# Fitting a minibinder to a DUF4878 domain-containing protein

A phenylalanine at the very end of the target chain offers its aromatic ring to a binder, at a site built from loops, strands and a helical stretch. The target is a DUF4878 domain-containing protein from a Gemmatimonadota bacterium, and the starting design is a helical minibinder of 88 residues.

Target sequence: MKLLPRTFGALLFGLLLSCGSQNEQFETPYDTFRAHQKAIKEGDLDLLWRTYSLAYRDQQVRASWRRLWREMPSEKTTALLQREISEEEIINDQIAYLLFDPTTLESERQSPFFYFIRENKEWKITTHLDSTFHQALERAIEQGEYKLPESF

Starting binder: SFRERLYKFLKKFGKMPKKFRERFIRILKSVMKRHPKEAKIRLKLLAESKNPELKAFFIGEFLLAFADEEEFEKLEELVEEVEEEEEQ

Computed backbone of the complex, before any changes:
């Protein structure tokens, strides 16, 4: 009983620091990418989940998604951690991407684009399958906010 | 890179001889049959897009991600044959 107040107080401090740090982690696409990489490296599946957009998360059964990550071969997680960013492109206040250095990817078949959408003032990882992202990208191109590269 | 060559191929698709277009469609349908959920998403994006380069992007990314070894080899051969015919 005498140890509970100290243990509880220390636990509460840790929670407060973690919450503040996590809010600051998603201010740019690169911050979210760093949180994503940290979550993979540390096996923090709750943080990993929070780096993804609502559209991505809506496509998952969370228990199956968690099992997939827990059971991922170490070779695959190592490859994910070795990817290096060569460019950050903020297209507008709704969408962005990071560009991987293609020489750090496993193959030419892997896309060098890492897509982001802004949700509640935080940047979240999404996929090229996200229709909200692509509708926003289409509008940005039509409005002259972004021009597709001539070569992918 | 093959990725770059594939997107150049896709941008020219509508102007190709029918024989090449039909071969491509057979490859695309083969991949779509094995991945019907992912194909459905791409068909929706294609129908919603007004930009031909984005359409090529959606198709190219689908093939790069989901073609098996045999389908990918057929795709590589097709792209190469089109390039060779254009050089003549």
């Amino acid at each position: 009983m005498k140890l509970l107040p100290r243990t509880f107080g220390a636990l509460l401090f840790g929670l407060l620091l973690s919450c503040g740090s996590q809010n600051e982690q998603f201010e740019t696409p690169y911050d979210t990418f760093r949180a994503h990489q940290k979550a993979i490296k540390e096996g923090d599946l709750d943080l990993l989940w929070r780096t993804y957009s609502l559209a991505y998360r809506d496509q998952q059964v969370r228990a199956s998604w968690r099992r997939l990550w827990r059971e991922m071969p170490s070779e695959k997680t190592t490859a994910l951690l070795q990817r290096e960013i060569s460019e950050e492109e903020i297209i507008n206040d709704q969408i962005a991407y990071l560009l991987f250095d293609p020489t750090t990817l496993e193959s030419e078949r892997q896309s060098p684009f890492f897509y982001f959408i802004r949700e509640n003032k935080e940047w979240k990882i999404t996929t090229h399958l996200d229709s909200t992202f692509h509708q926003a990208l289409e509008r940005a191109i039509e409005q002259g906010e972004y021009k597709l590269p001539e070569s992918f | 890179s093959f990725r770059e060559r594939l997107y150049k191929f896709l941008k020219k698709f509508g102007k190709m001889p029918k024989k090449f277009r039909e071969r491509f469609i057979r490859i695309l349908k083969s991949v779509m049959k094995r991945h019907p959920k992912e194909a459905k998403i791409r068909l929706k994006l294609l129908a919603e897009s007004k930009n031909p380069e984005l359409k090529a992007f959606f198709i190219g990314e689908f093939l790069l991600a989901f073609a098996d070894e045999e389908e990918f080899e057929k795709l590589e051969e097709l792209v190469e044959e089109v390039e060779e015919e254009e050089e003549q």

All structures and binding effects described here come from computation, and none has been measured. Each candidate carries an edit to the parent, meaning the best binder design so far.

## 1. L64→I

Binder L64, in helix 4, rests against target R109 and hydrogen-bonds to it through the backbone. What happens when it becomes its isomer, isoleucine?

The candidate is predicted to bind worse, so leucine stays. No reliable model of the complex emerges. Isoleucine branches closer to the backbone, which may suit this helical position less well.

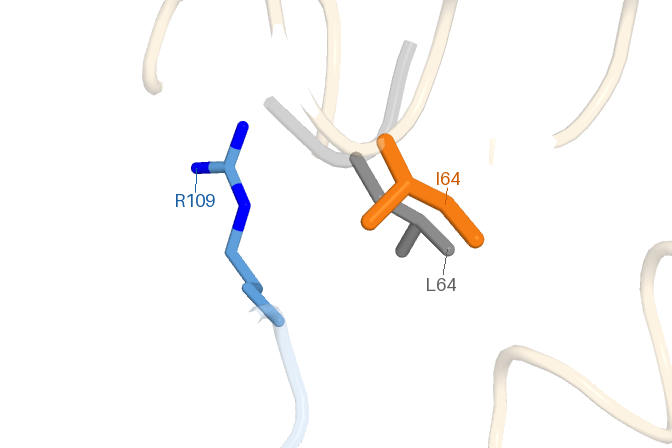
L64→I beside target R109, with the old side chain in gray, the new one in orange and target residues in blue. Throughout, dashed lines are the polar contacts of just the one model drawn; only those that persist from model to model count as bonds in the text.

## 2. K50→Y

The backbone of binder loop residue K50 forms a hydrogen bond with target E138. How does tyrosine fare here?

Predicted binding is far weaker, and the edit is dropped. The candidate cannot be placed on the target with confidence. Losing a positive charge near a glutamate, or crowding the loop with a ring, could be responsible.

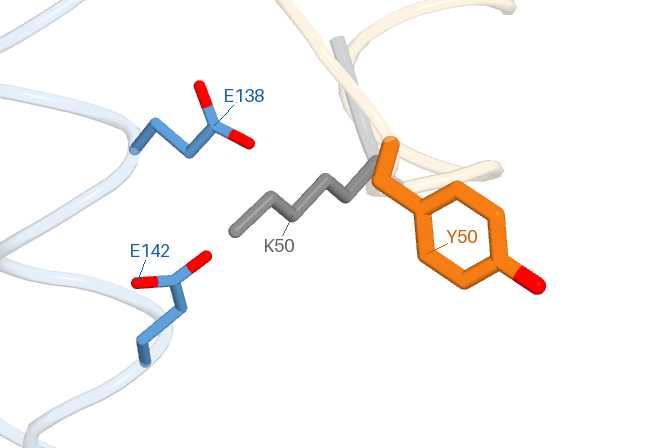
K50→Y with target E138 and E142.

## 3. F72→L

In helix 5, binder F72 lies against target R109. What does trading the ring for leucine do?

This candidate ranks far higher and becomes the parent. L72 still touches target R109, now joined by binder F2, while binder R3 and E4 gain contact with target F152. Binder R3 also gives up its hydrogen bonds to the backbone of target R109 and Q110. The binder may settle differently, but the contact at position 72 does not itself explain the gain.

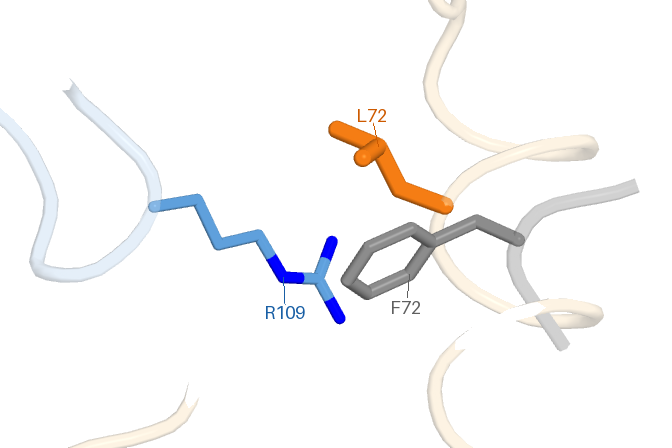
F72→L next to target R109.

## 4. F58→Y

Binder F58, in helix 4, nestles among target Y115, H128, H134 and L137. What follows from adding tyrosine's hydroxyl?

The edit is expected to reduce affinity sharply and is not kept. Y58 still meets target H128 and H134 but loses Y115 and L137, and binder R42 loses its hydrogen bond to the target backbone. The pocket probably cannot accommodate a polar tip without displacing the ring.

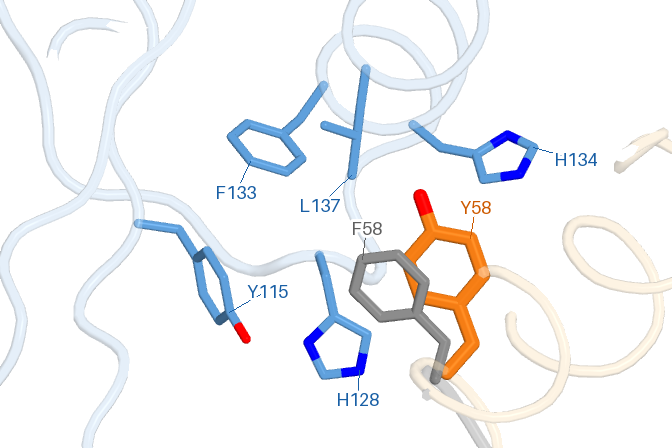
F58→Y among target Y115, H128, F133, H134 and L137.

## 5. F62→A

One helical turn along, binder F62 presses on target H128. What if it is trimmed to alanine?

The candidate ranks far lower, so the parent stands. A62 only grazes the histidine, and binder R42 and F58 lose some of their contacts too. The large ring likely both covers target H128 and braces its neighbours in the binder.

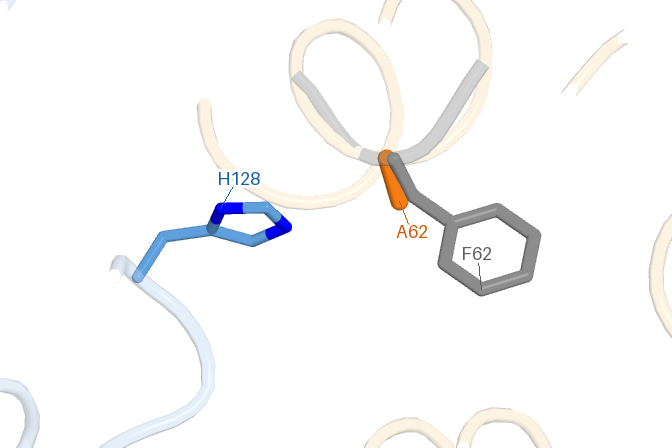
F62→A beside target H128.

## 6. E61→A

From helix 4, binder E61 hydrogen-bonds to target S111 and Y115 and leans on H128. How does alanine compare?

It is predicted to bind much worse, and glutamate is retained. The modelled complex is too uncertain to read. A methyl group cannot accept hydrogen bonds from the target's hydroxyls, which is a plausible cause.

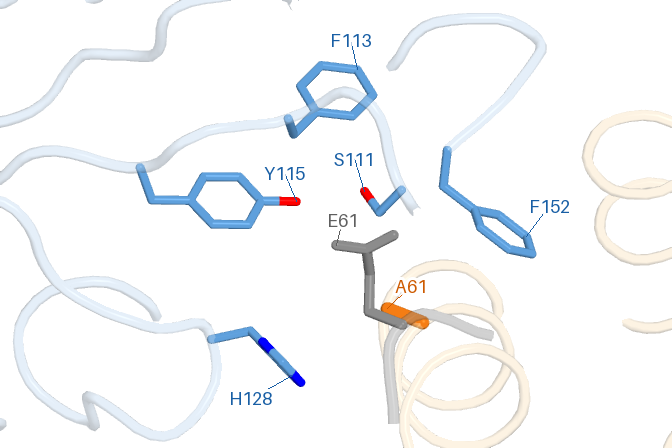
E61→A with target S111, F113, Y115, H128 and F152.

## 7. N51→I

Binder N51 sits in a loop, just brushing target E138 and I141. Does a hydrophobic isoleucine make a difference?

Predicted binding is about the same, and the parent is kept. I51 makes fuller contact with those target residues, and the backbone of binder K50 gains a hydrogen bond to target E138. Extra packing at this spot seems to be worth little.

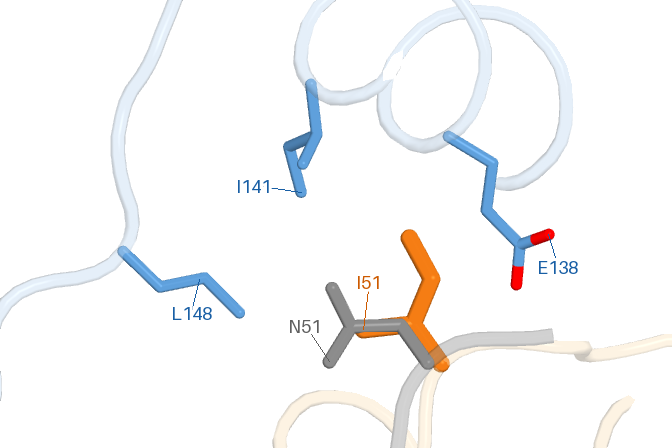
N51→I near target E138, I141 and L148.

## 8. R42→L

Binder R42, in helix 3, hydrogen-bonds to the backbone of target H128 and lies along L129. What does leucine do in its place?

A large loss of affinity is predicted, so arginine remains. L42 hardly reaches target L129, the hydrogen bond disappears, and binder F58 loses contact with target Y115 and L137. Arginine's length and hydrogen-bonding tip probably help hold the binder against this target loop.

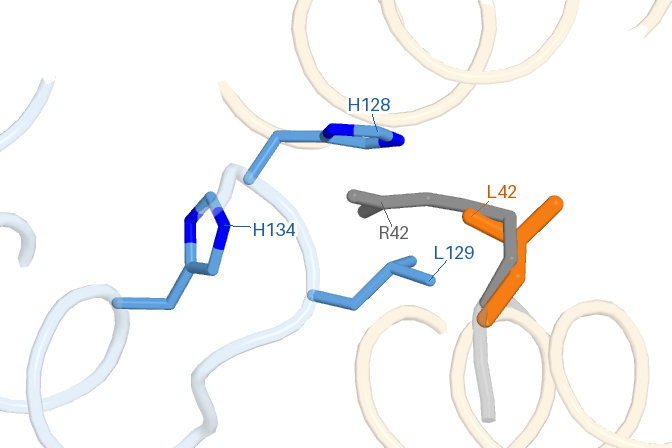
R42→L with target H128, L129 and H134.

## 9. R3→F

In helix 1, binder R3 touches target P112 and hydrogen-bonds to the backbone of target F152. What comes of putting phenylalanine here?

The candidate is predicted to bind better and takes over as the parent. F3 fits against target S111, P112, F113 and F152. Binder S1 now bonds to the backbone of target F152, while binder K11 loses its bond to the backbone of target E150. A patch of proline and aromatic rings likely suits another ring better than a charged group.

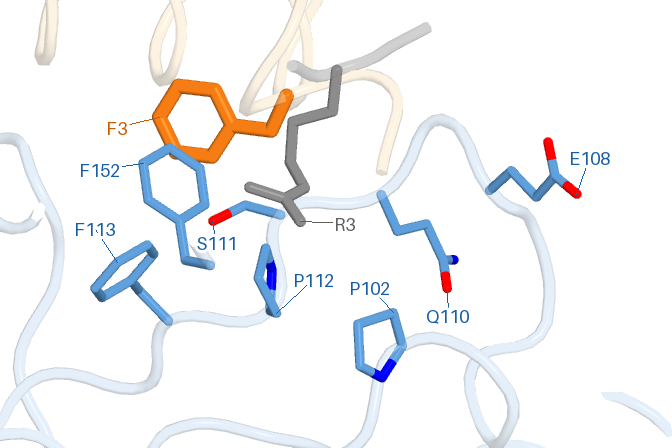
R3→F with nearby target residues, including S111, P112, F113 and F152.

## 10. I41→K

Binder I41, in helix 3, contacts target L129. What is the effect of a charged lysine?

The ranking hardly moves, and isoleucine stays. K41 maintains the contact, though binder F66 parts from target H128. Lysine's hydrocarbon stem may supply all the nonpolar surface needed here.

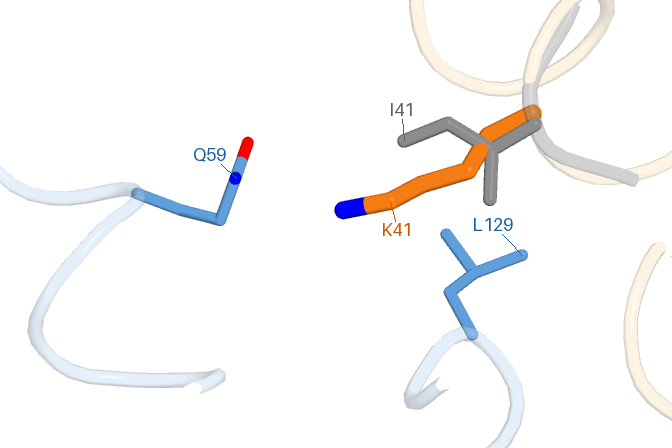
I41→K near target Q59 and L129.

## 11. N51→S

Binder loop residue N51 still skims target E138 and I141. How does the smaller serine perform?

It ranks level with the parent and is not adopted. S51 retains only a faint contact with target E138. With isoleucine also neutral, this side chain appears to contribute little.

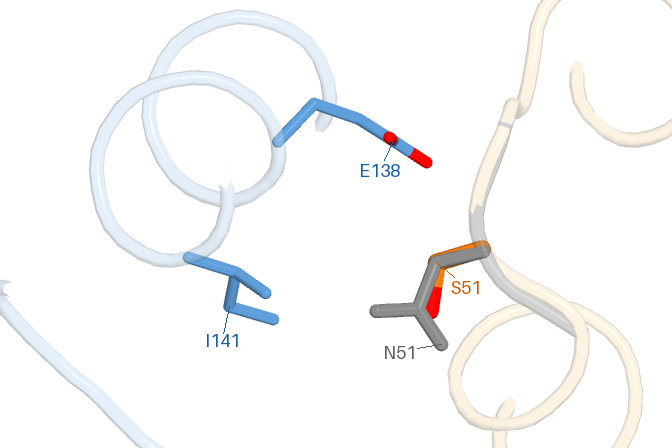
N51→S beside target E138 and I141.

## 12. L54→N

Binder L54, in helix 4, sits against target L137, E138, I141 and L148. What happens with a polar asparagine of similar size?

Expected affinity is essentially unchanged, so the parent carries on. N54 hydrogen-bonds to target E138 and still touches I141 and L148, but leaves L137. Binder R42 and L64 also shed some contacts. The new hydrogen bond may offset these losses.

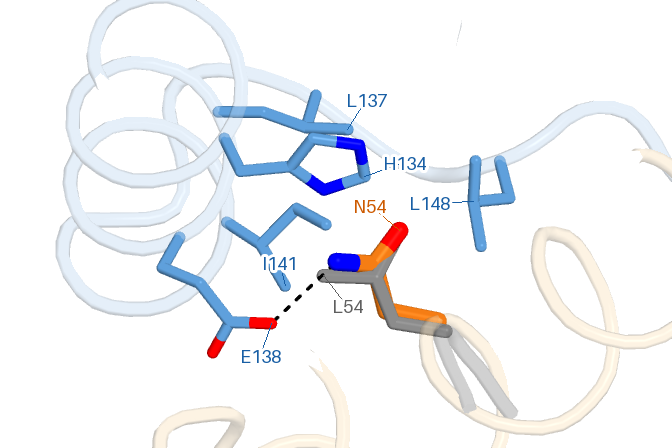
L54→N among target H134, L137, E138, I141 and L148.

## 13. E4→R

In helix 1, binder E4 touches target S151 and F152 and hydrogen-bonds to the latter's backbone. What does reversing its charge with arginine do?

The candidate is predicted to bind about equally well, and E4 is kept. R4 contacts only target F152, while binder F2 gains a backbone-to-backbone hydrogen bond with target E108. The sign of the charge here seems unimportant.

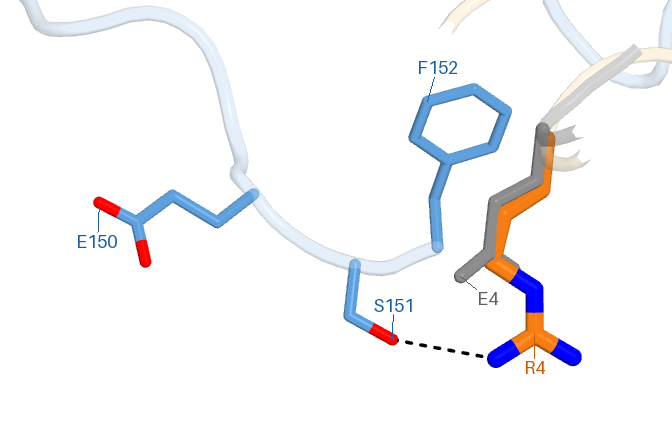
E4→R with target E150, S151 and F152.

## 14. E38→P

Binder E38, in helix 3, rests on target L129. How does the design respond to proline?

Predicted binding holds steady, and the parent is unchanged. P38 scarcely meets target L129, and binder R42 loses a hydrogen bond to target H128. Proline often disrupts helices, but this position apparently tolerates it.

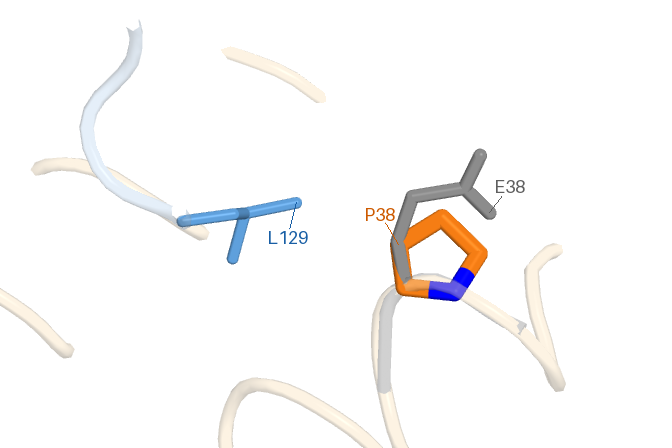
E38→P next to target L129.

## 15. E76→W

Binder E76, in helix 5, forms a salt bridge with target R109. What if tryptophan replaces it?

The two designs rank about alike, so glutamate stays. W76 finds no lasting contact with the target. The salt bridge may be dispensable because binder E69 also pairs with target R109 in the parent.

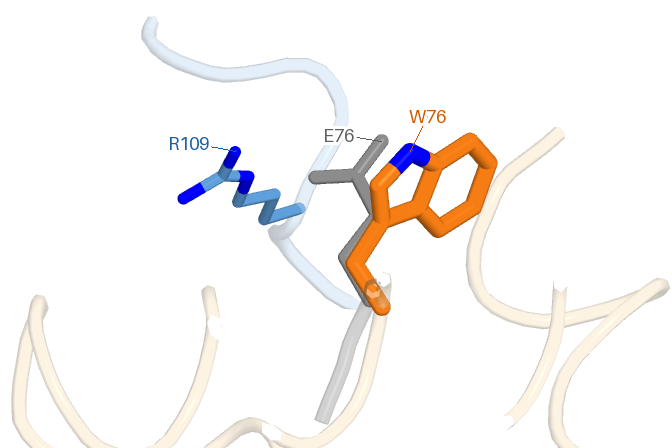
E76→W with target R109.

## 16. E61→D

Binder E61 reaches from helix 4 to hydrogen-bond with target S111 and Y115, lying against Y115 and H128. How does aspartate, equally charged but a carbon shorter, compare?

Predicted binding is weaker, and the edit is set aside. D61 keeps those hydrogen bonds and even adds a bond to target H128, but neither it nor binder A65 packs against that histidine any longer. Binder S1 and F3 also lose contacts. The shorter acid may reach its partners only at the expense of the surrounding fit, so, taken with the alanine result, both the carboxylate and its reach seem to matter.

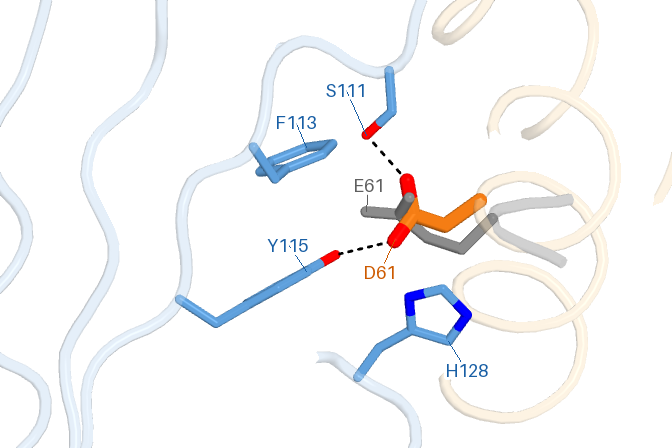
E61→D among target S111, F113, Y115 and H128.

## 17. E38→W

What happens if binder E38, in helix 3 against target L129, becomes a bulky tryptophan?

No real change in affinity is expected, and the parent remains. W38 touches target L129 and extends to Q59. Elsewhere, binder K11 loses its salt bridge to target E150, and binder R42 and F66 lose contacts with target H128. The gains and losses may cancel.

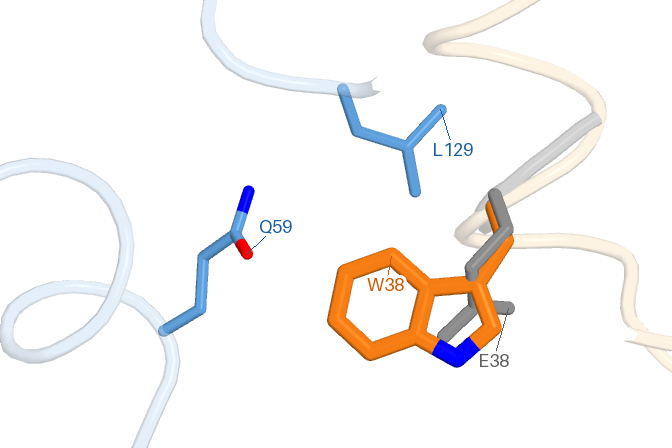
E38→W near target Q59 and L129.

## 18. E38→Y

How does tyrosine, a smaller aromatic residue, fare where binder E38 meets target L129?

It ranks on a par with the parent and is not carried forward. Y38 lies against target L129, and the other contacts are undisturbed. Since glutamate, proline, tryptophan and tyrosine all fare alike, position 38 probably bears little of the load.

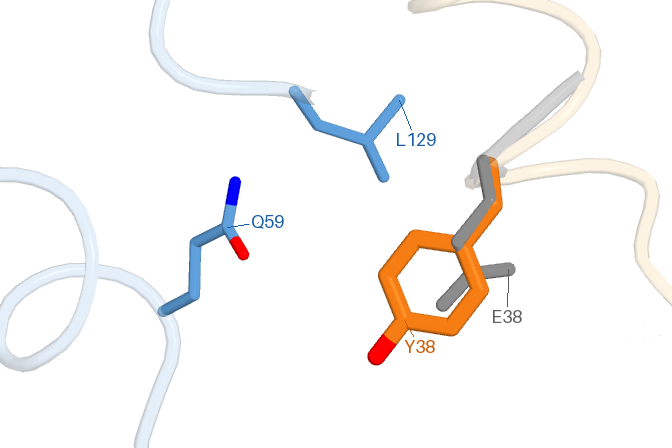
E38→Y with target Q59 and L129.

## 19. L72→F

Binder L72 touches target R109 from helix 5. What does restoring the original phenylalanine do, now that the binder carries F3?

Predicted binding is much the same, so leucine is retained. F72 also contacts target R109, while binder F2 loses its hold on that residue. The contacts do not explain why undoing a large gain costs so little. Leucine's advantage may have depended on arginine being at binder position 3.

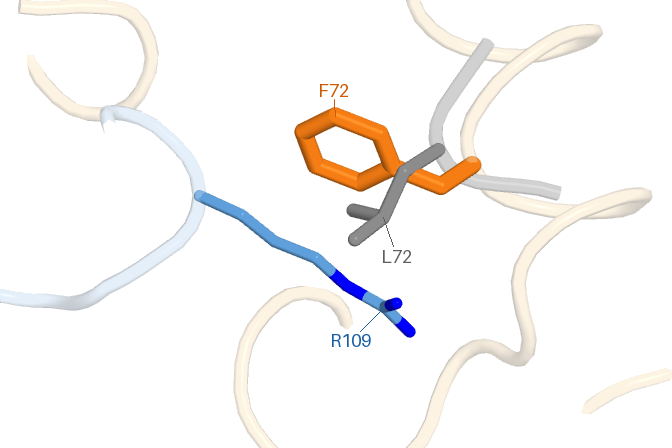
L72→F beside target R109.

## Which design comes out ahead?

The best design carries F72→L + R3→F. It is predicted to bind far better than the starting binder, and its interface is modelled with confidence.

Final binder: SFFERLYKFLKKFGKMPKKFRERFIRILKSVMKRHPKEAKIRLKLLAESKNPELKAFFIGEFLLAFADEEELEKLEELVEEVEEEEEQ

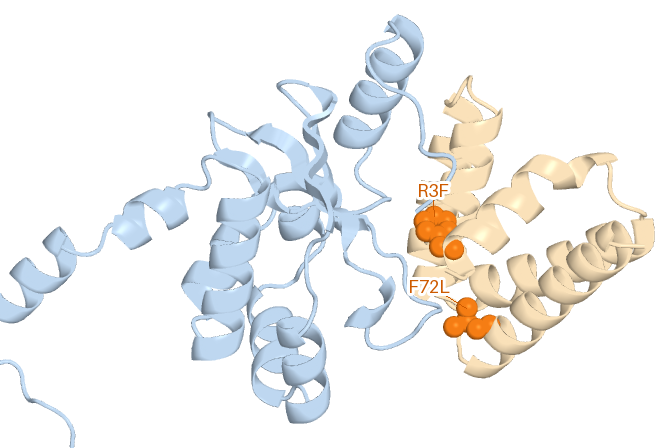
The whole final complex, with the target in pale blue, the binder in pale orange and the changed side chains, F3 and L72, as orange spheres.

## What does this target want from a binder?

The predictions favor a close fit around target H128 and Y115. On the binder, that means phenylalanines at 58 and 62, an arginine at 42 that reaches the target backbone, and a glutamate at 61 that bonds to target S111 and Y115. They also favor phenylalanine over arginine at binder position 3, facing target P112, F113 and F152. Near target R109, leucine is preferred to isoleucine at binder position 64, while leucine's advantage at 72 appears only in the binder that still has R3.

Binder positions 4, 38, 41, 51, 54 and 76 tolerate the replacements tried, with no predicted gain even where contacts are added. The edits to avoid, according to the predictions, are adding a hydroxyl at 58, cutting away the ring at 62, shortening or removing the acid at 61, and replacing the basic side chain with leucine at 42 or tyrosine at 50.